Fitting a nanobody to a PRD domain-containing protein

This site, on a PRD domain-containing protein from Propionibacteriaceae, poses a mixed chemical problem. Its helices and loops expose hydrophobic side chains close to charged ones, so a binder has to cover the former without stranding the latter. The structures and binding effects described here may be plausible, but all are computed and none measured.

Target sequence: MSSDTTSADVVALAEQVQERLPEPLPDVTQLWRTLEVLQPGLEQRGWHMNDTQRLALATHLAAAVRRFATGEQVAAIDPVFFSEVSDDAMALAGELLAPIQQTPDIQIEEKFLVAVHLDAAQIS

Starting nanobody: EVQLVESGGGVVQPGGSLRLSCVASRITYRDSVRAWYRQTPGNQRDWLATIFTETFIRYADSVKGRFTVSRDNAKNTVYLQMNSLRPEDTALYYCRDFDTNYWGQGTLVTVSS

Modelled complex:
Amino acid sequence: MSSDTTSADVVALAEQVQERLPEPLPDVTQLWRTLEVLQPGLEQRGWHMNDTQRLALATHLAAAVRRFATGEQVAAIDPVFFSEVSDDAMALAGELLAPIQQTPDIQIEEKFLVAVHLDAAQIS
Amino acid sequence: EVQLVESGGGVVQPGGSLRLSCVASRITYRDSVRAWYRQTPGNQRDWLATIFTETFIRYADSVKGRFTVSRDNAKNTVYLQMNSLRPEDTALYYCRDFDTNYWGQGTLVTVSS
């Protein structure tokens, strides 16, 4: 059963991320918004991530927050790789990015990179 | 803001091995997606391998079985282990960070026949 106490877990995870960055995010609440989506999204799918995997994904999402704020984009990725992630991982990736994306259309690469973290956690 | 520094290039005989390193500084989140490319004069950079996560690594067909990517997150370093080197592997080798779209300056590998 999901619990609203995930906000406290979200804050703690975001603090761990901030300590790993060369510069903390100027507005950590954007990171909170995306991280609040993660645990419910995993539970809906019967998925799990350990602490190391969650920290890796959260760190990637912090980089995404910064990219969206500055207008920077991730590098183009050969489209042949997009089929290597599941549709469910792509869907959750979209849900994670929606609260922080600055435009309605973001690079498919952004969704793909998040989806890789989600699918990789389920495989190993 | 992000700086990538490749090292480990050098001169090696055919059949030899080298290990290249890509150290990221100032980015310091250690789980970024990184890739290796190489370039010969007059040509576009050729993709060699990408480490998306420790369990999701992909290679170009031309290097599968000979090249291996690994990561040491404590050192914020991605490695390219190159085995069974051939003269056609002679190139300037680049590391790229996909999260910031930044490139390093490259490290030269020469495989002399």

Numbering runs sequentially along each chain, without an antibody scheme. At the start, the nanobody's CDR1 lies against the target's R20, A56, T59 and A63. CDR2 covers a helical face including F112 and V116, framework W47 rests on target F81, and CDR3 reaches target H60, R67 and the loop around A75. Each mutant is built on the running best and compared with it.

The first mutant, N to D at position 101 in CDR3, leaves predicted affinity about the same. Both side chains pack on the target's A75, and their similar shape may matter more than the charge. The starting design remains the running best.

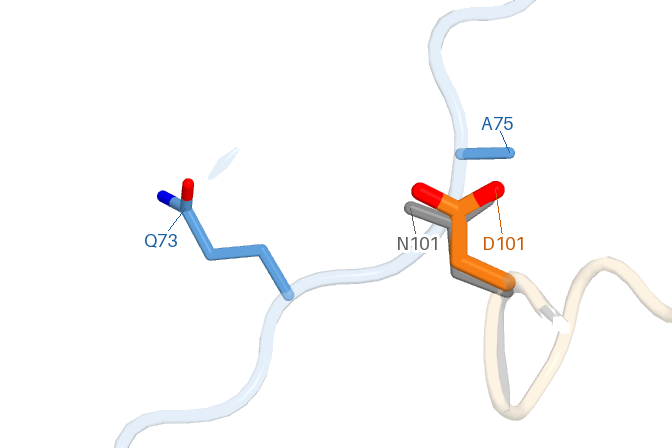
N to D at position 101, with the old side chain in gray, the new one in orange, and target Q73 and A75 in blue. In every panel, a dashed line is a polar contact in that particular model; the description keeps to bonds found in a majority of the models.

With N to Y at position 101, computed binding goes down. Asparagine sits against target A75, whereas the tyrosine mutant has no reliable pose. The ring may be too bulky beside this loop.

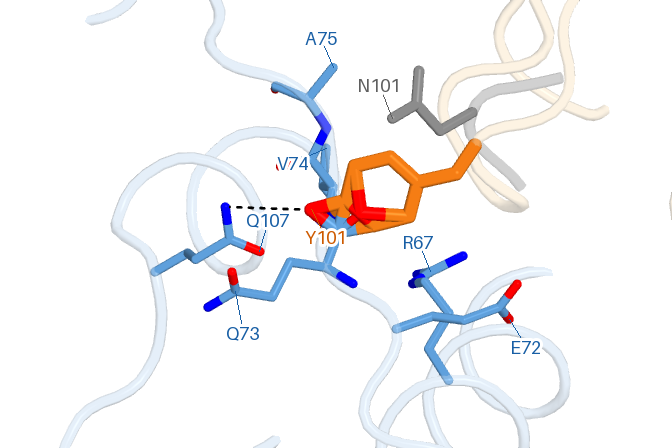
N to Y at position 101, with target R67 and E72 through A75.

R to W at position 96, also in CDR3, has a negative predicted effect. Tryptophan keeps arginine's contact with target A75 and adds V74, but the binder's D31 loses target A56. Extra hydrophobic contact apparently does not make up for replacing arginine.

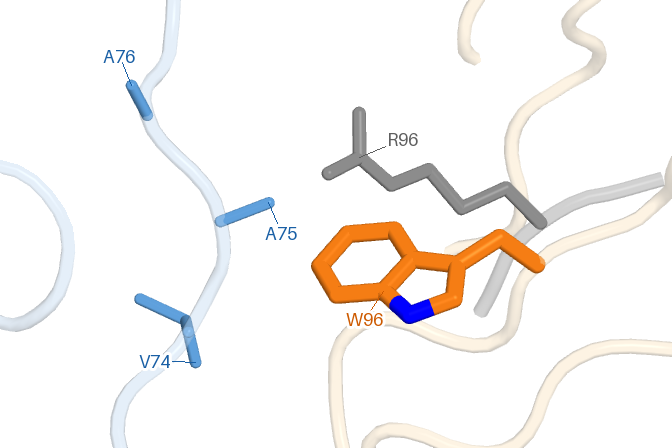
R to W at position 96, with target V74, A75 and A76.

Combining T to D at position 28, R to N at position 58 and R to L at position 96 gives lower predicted affinity. Beforehand, T28 grazes target P22, R58 packs on target F81 and forms a salt bridge with E84, and R96 touches target A75. The mutant cannot be placed confidently, and no one mutation can be blamed.

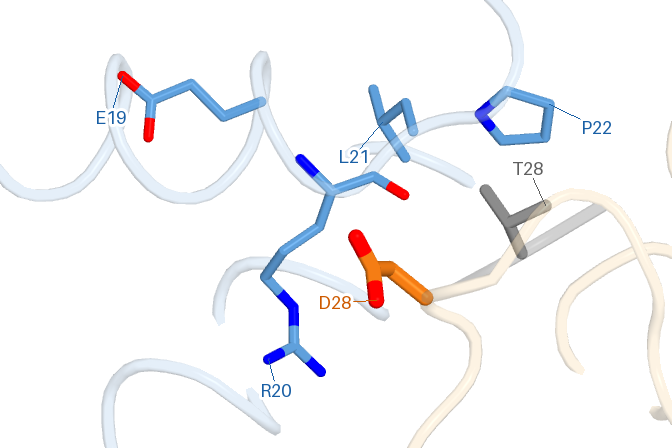
T to D at position 28, with target E19 through P22.

Computed binding goes down for F to R at position 56 in CDR2. Phenylalanine packs on the target's E84 and V116. Arginine could in principle pair with E84, but no dependable pose emerges, perhaps because V116 needs a nonpolar partner.

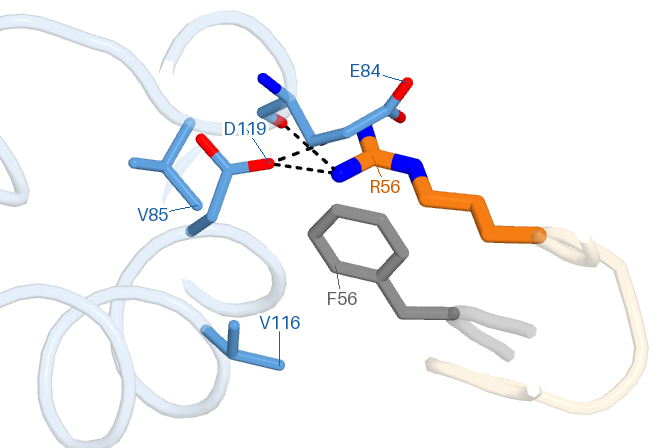
F to R at position 56, with target E84, V85, V116 and D119.

For R to F at position 30 in CDR1, predicted affinity is higher. Arginine only brushes the target's R20, while phenylalanine packs on it, plausibly relieving repulsion between positive charges. Elsewhere, the binder's F52 and F56 gain target F81 and V85 respectively, and its Y29 loses T59. This mutant becomes the running best.

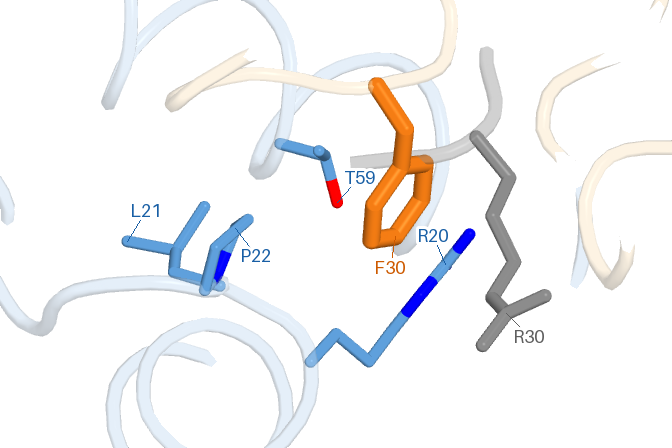
R to F at position 30, with target R20, L21, P22 and T59.

F to W at position 98 in CDR3 has a positive predicted effect. Both residues make a backbone-to-backbone hydrogen bond with target A75 and pack on A75 and I77, but the larger indole also reaches F81. That wider hydrophobic cover seems to outweigh contacts lost from CDR2 to target H117 and V85. W98 is carried forward.

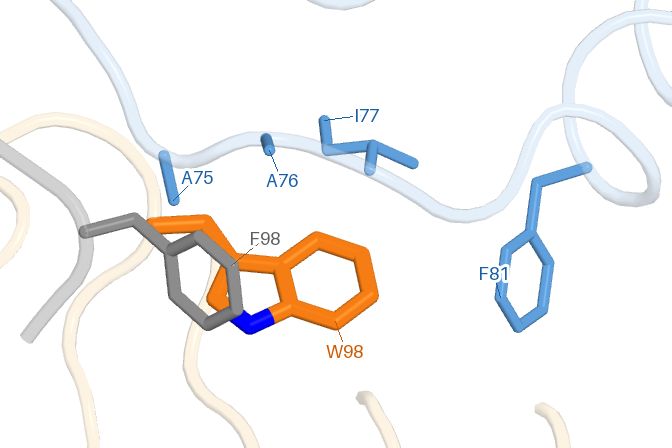
F to W at position 98, with target A75, A76, I77 and F81.

With D to E at position 99 in CDR3, computed binding goes up. Aspartate hydrogen bonds to target H60 and has a backbone hydrogen bond with R67. Glutamate keeps the H60 bond, packs on that histidine and forms a salt bridge with R67, presumably thanks to its extra methylene. E99 joins the running best.

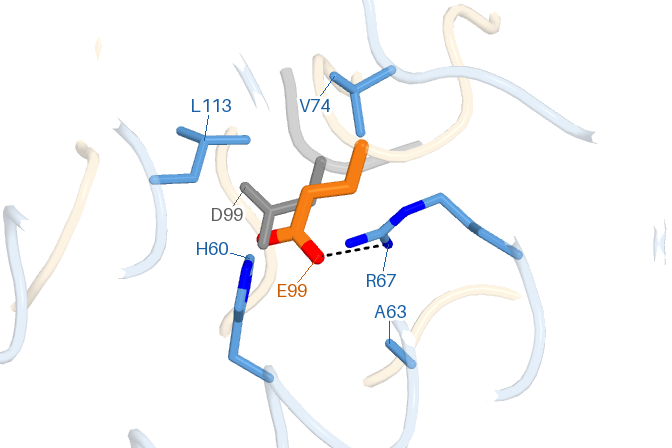
D to E at position 99, with target H60, A63, R67, V74 and L113.

Predicted affinity is lower after F to Y at position 52 in CDR2. Phenylalanine packs on the target's F81, F112, L113 and V116. Tyrosine gains a hydrogen bond to E84 but gives up F81 and L113, and the binder's R58 also loses F81. In this setting, the hydroxyl seems to cost more packing than it repays.

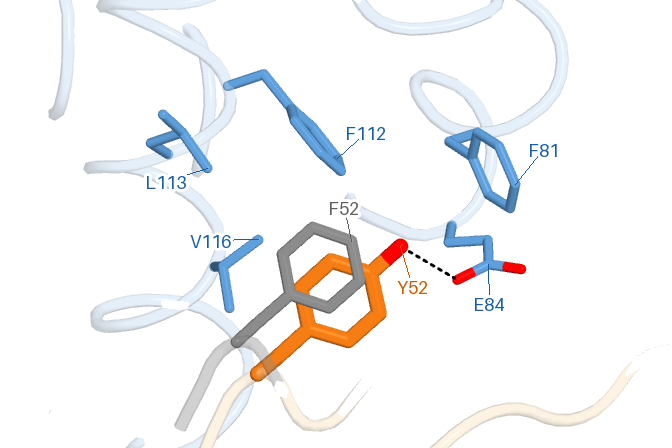
F to Y at position 52, with target F81, E84, F112, L113 and V116.

F to L at position 30 has a roughly neutral predicted effect, and F30 stays. Leucine loses the packing on target R20 and finds no steady replacement. The earlier gain here may therefore owe more to removing arginine than to adding a ring.

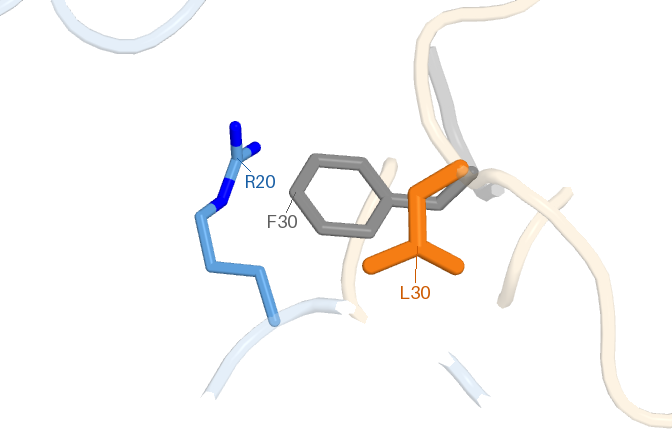
F to L at position 30, with target R20.

Computed binding goes down with D to I at position 31 in CDR1. The salt bridge to target R20 gives way to packing on A56, which suggests that a purely hydrophobic side chain is a poor substitute here.

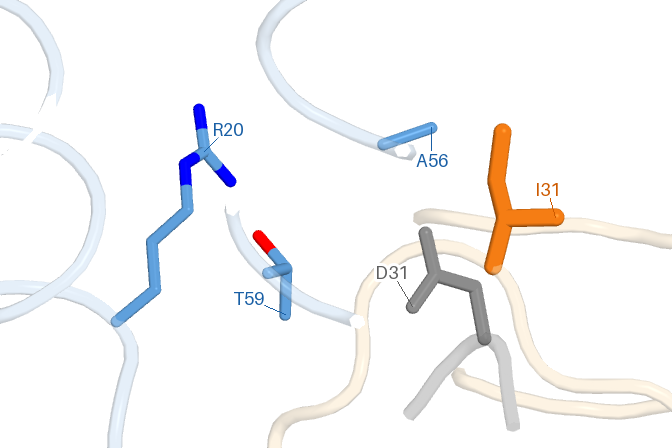
D to I at position 31, with target R20, A56 and T59.

Together, Y to Q at position 29, F to H at position 30 and E to S at position 99 have a negative predicted effect. Q29 still packs on target T59 and A63, and H30 adds a hydrogen bond to its packing on target R20. S99 loses target H60 and trades the R67 salt bridge for a backbone hydrogen bond. That loss is a plausible cause, though this mutant does not isolate it.

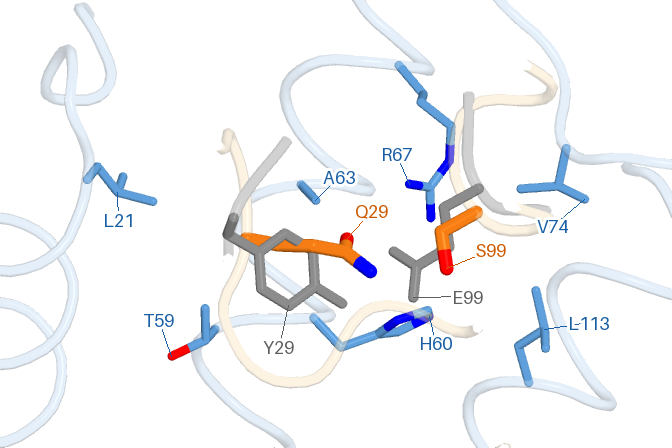
E to S at position 99 and Y to Q at position 29, with target residues including T59, H60, A63 and R67.

For N to E at position 101, predicted affinity is far lower. The contact with target A75 disappears and no stable one replaces it. Aspartate was tolerated, so length is a likelier problem than charge alone, although the contacts hardly explain so large a drop.

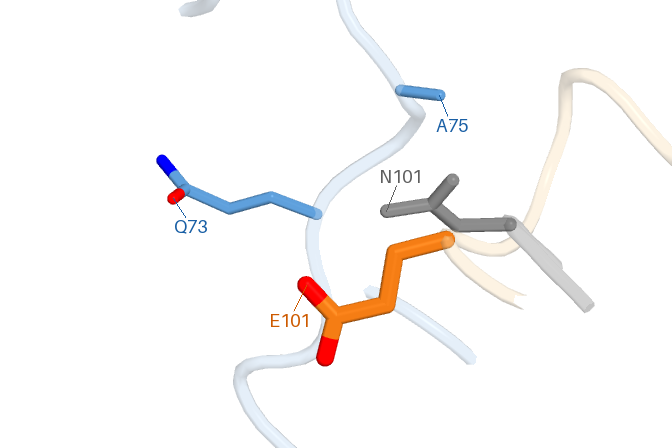
N to E at position 101, with target Q73 and A75.

D to Q at position 31 leaves computed binding essentially level. Glutamine gives up the salt bridge with target R20 but hydrogen bonds to the backbone of A56 and packs on A56 and T59. Unlike isoleucine, it offers a polar interaction in exchange, which may be enough. D31 stays.

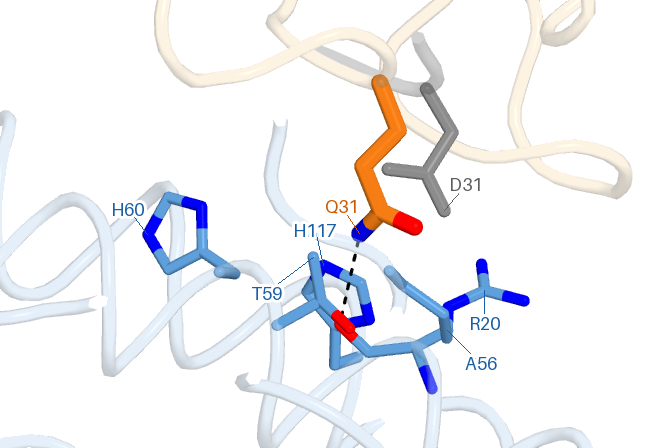
D to Q at position 31, with target R20, A56, T59, H60 and H117.

The predicted effect of combining F to L at position 56, W to V at position 98 and N to W at position 101 is strongly negative. L56 touches target E84 in place of V85 and V116. V98 keeps the backbone bond and target I77 but stops packing on A75, while W101 touches target V74 as well as A75. Shrinking 98 and enlarging 101 are both suspects, but their effects cannot be separated.

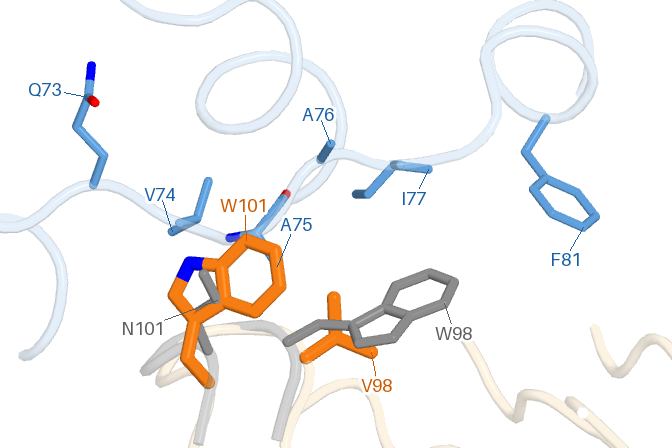
W to V at position 98 and N to W at position 101, with target Q73 through I77 and F81.

R to K at position 96 gives lower predicted affinity. Both residues only skim target A75, so the contacts do not explain it. Since tryptophan also fared worse, something particular to arginine, beyond its charge, may matter.

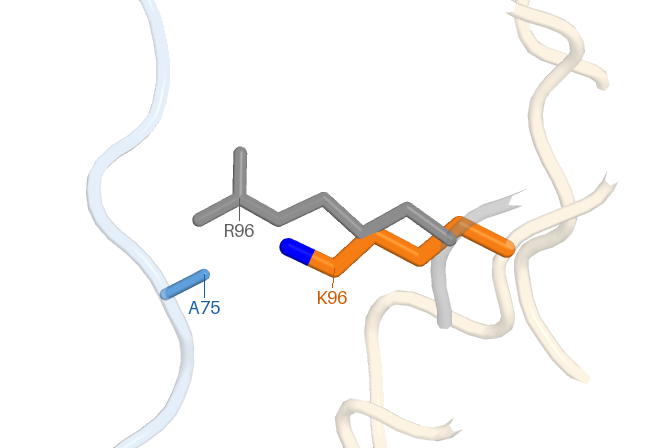
R to K at position 96, with target A75.

With F to Y at position 52, F to L at position 56 and N to D at position 101, computed binding goes up. The pose shifts. Y52 packs on target F112, L113 and V116 but leaves F81, L56 keeps target V116 but leaves V85, and D101 stays on target A75. The binder's R96 gains a hydrogen bond to the backbone of target A76, and its F30 and V33 pick up P22 and L113. Meanwhile, its R58 loses target F81 and E84, and its T53 loses H117.

Alone, Y52 was unfavorable and D101 neutral, so the mutations seem to depend on each other, perhaps with the smaller leucine making room for tyrosine. None can take individual credit, and all three enter the running best.

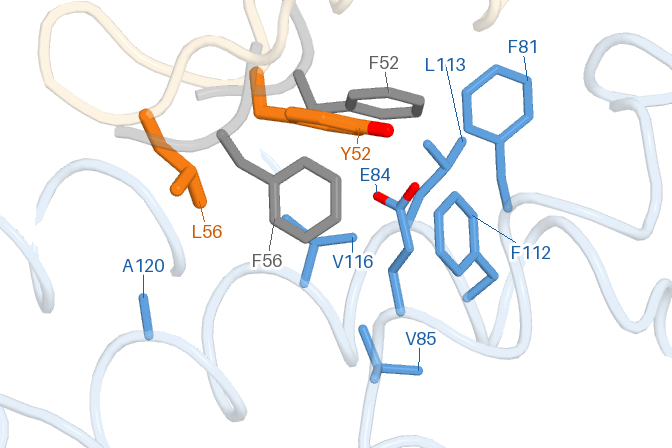
F to Y at position 52 and F to L at position 56, with target residues including F81, E84, F112, L113 and V116.

Predicted affinity is much lower for Y to H at position 52. Tyrosine covers target F112, L113 and V116, whereas the histidine mutant has no trustworthy pose. Its smaller, more polar ring is probably a poor match for that hydrophobic patch.

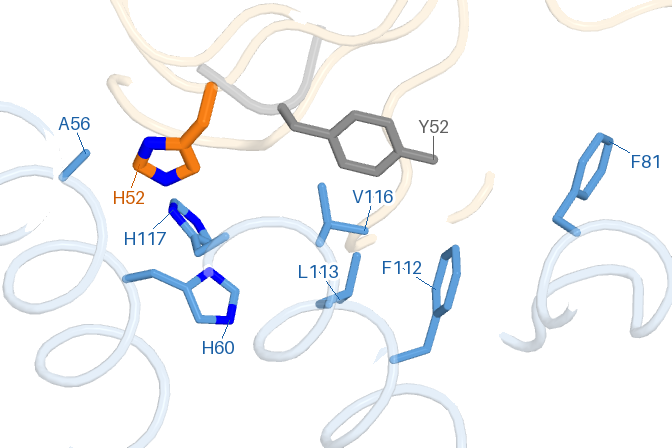
Y to H at position 52, with target residues including F81, F112, L113 and V116.

E to D at position 99 sends computed binding sharply down. Glutamate engages target H60 and R67, and shortening it leaves no confident pose. Aspartate did hold a pose in the earlier designs, so the shifted arrangement may depend more heavily on glutamate's reach.

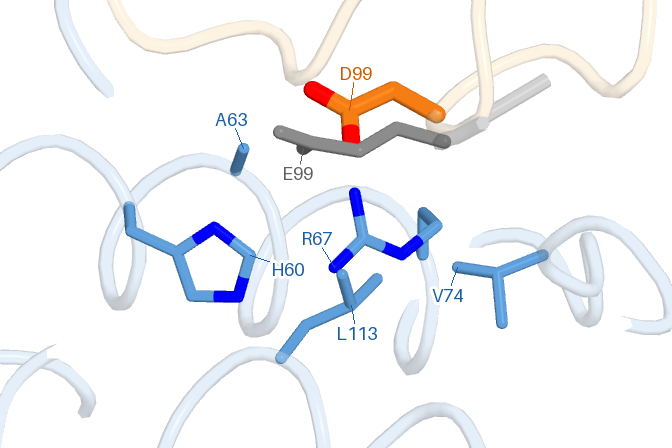
E to D at position 99, laid onto the earlier design's pose, with target H60, A63, R67, V74 and L113.

The overall best design carries F30, Y52, L56, W98, E99 and D101. Its predicted affinity is far higher than that of the start, and its interface is modelled with confidence.

Final nanobody: EVQLVESGGGVVQPGGSLRLSCVASRITYFDSVRAWYRQTPGNQRDWLATIYTETLIRYADSVKGRFTVSRDNAKNTVYLQMNSLRPEDTALYYCRDWETDYWGQGTLVTVSS

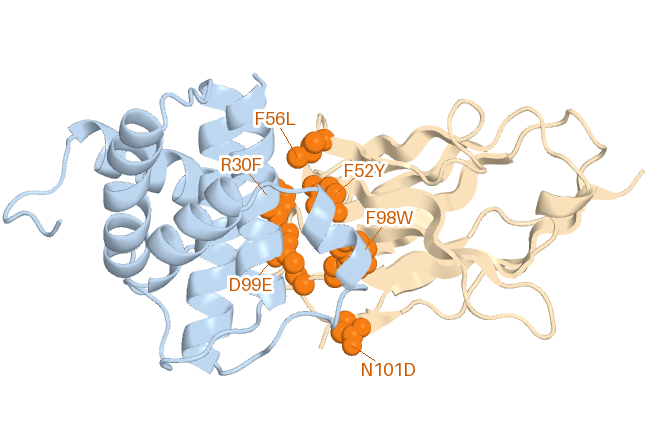
The final complex, with the target in pale blue, the binder in pale orange, and side chains that differ from the start as orange spheres.

For this target, the predictions favor a CDR3 with tryptophan at 98 to cover target I77 and F81, and glutamate at 99 to reach target H60 and R67. They favor keeping arginine at 96 and a short asparagine or aspartate at 101 beside the target's A75 loop. The target's F112, L113 and V116 patch suits a six-membered aromatic ring at binder position 52 and a hydrophobic residue at 56, with tyrosine favored only in the company of L56 and D101. Near target R20, phenylalanine or leucine suits position 30, and aspartate or glutamine suits 31. The choices to avoid, by these predictions, are arginine at 30 or 56, isoleucine at 31, histidine at 52, tryptophan or lysine at 96, a shortened side chain at 99, and a long or bulky one at 101.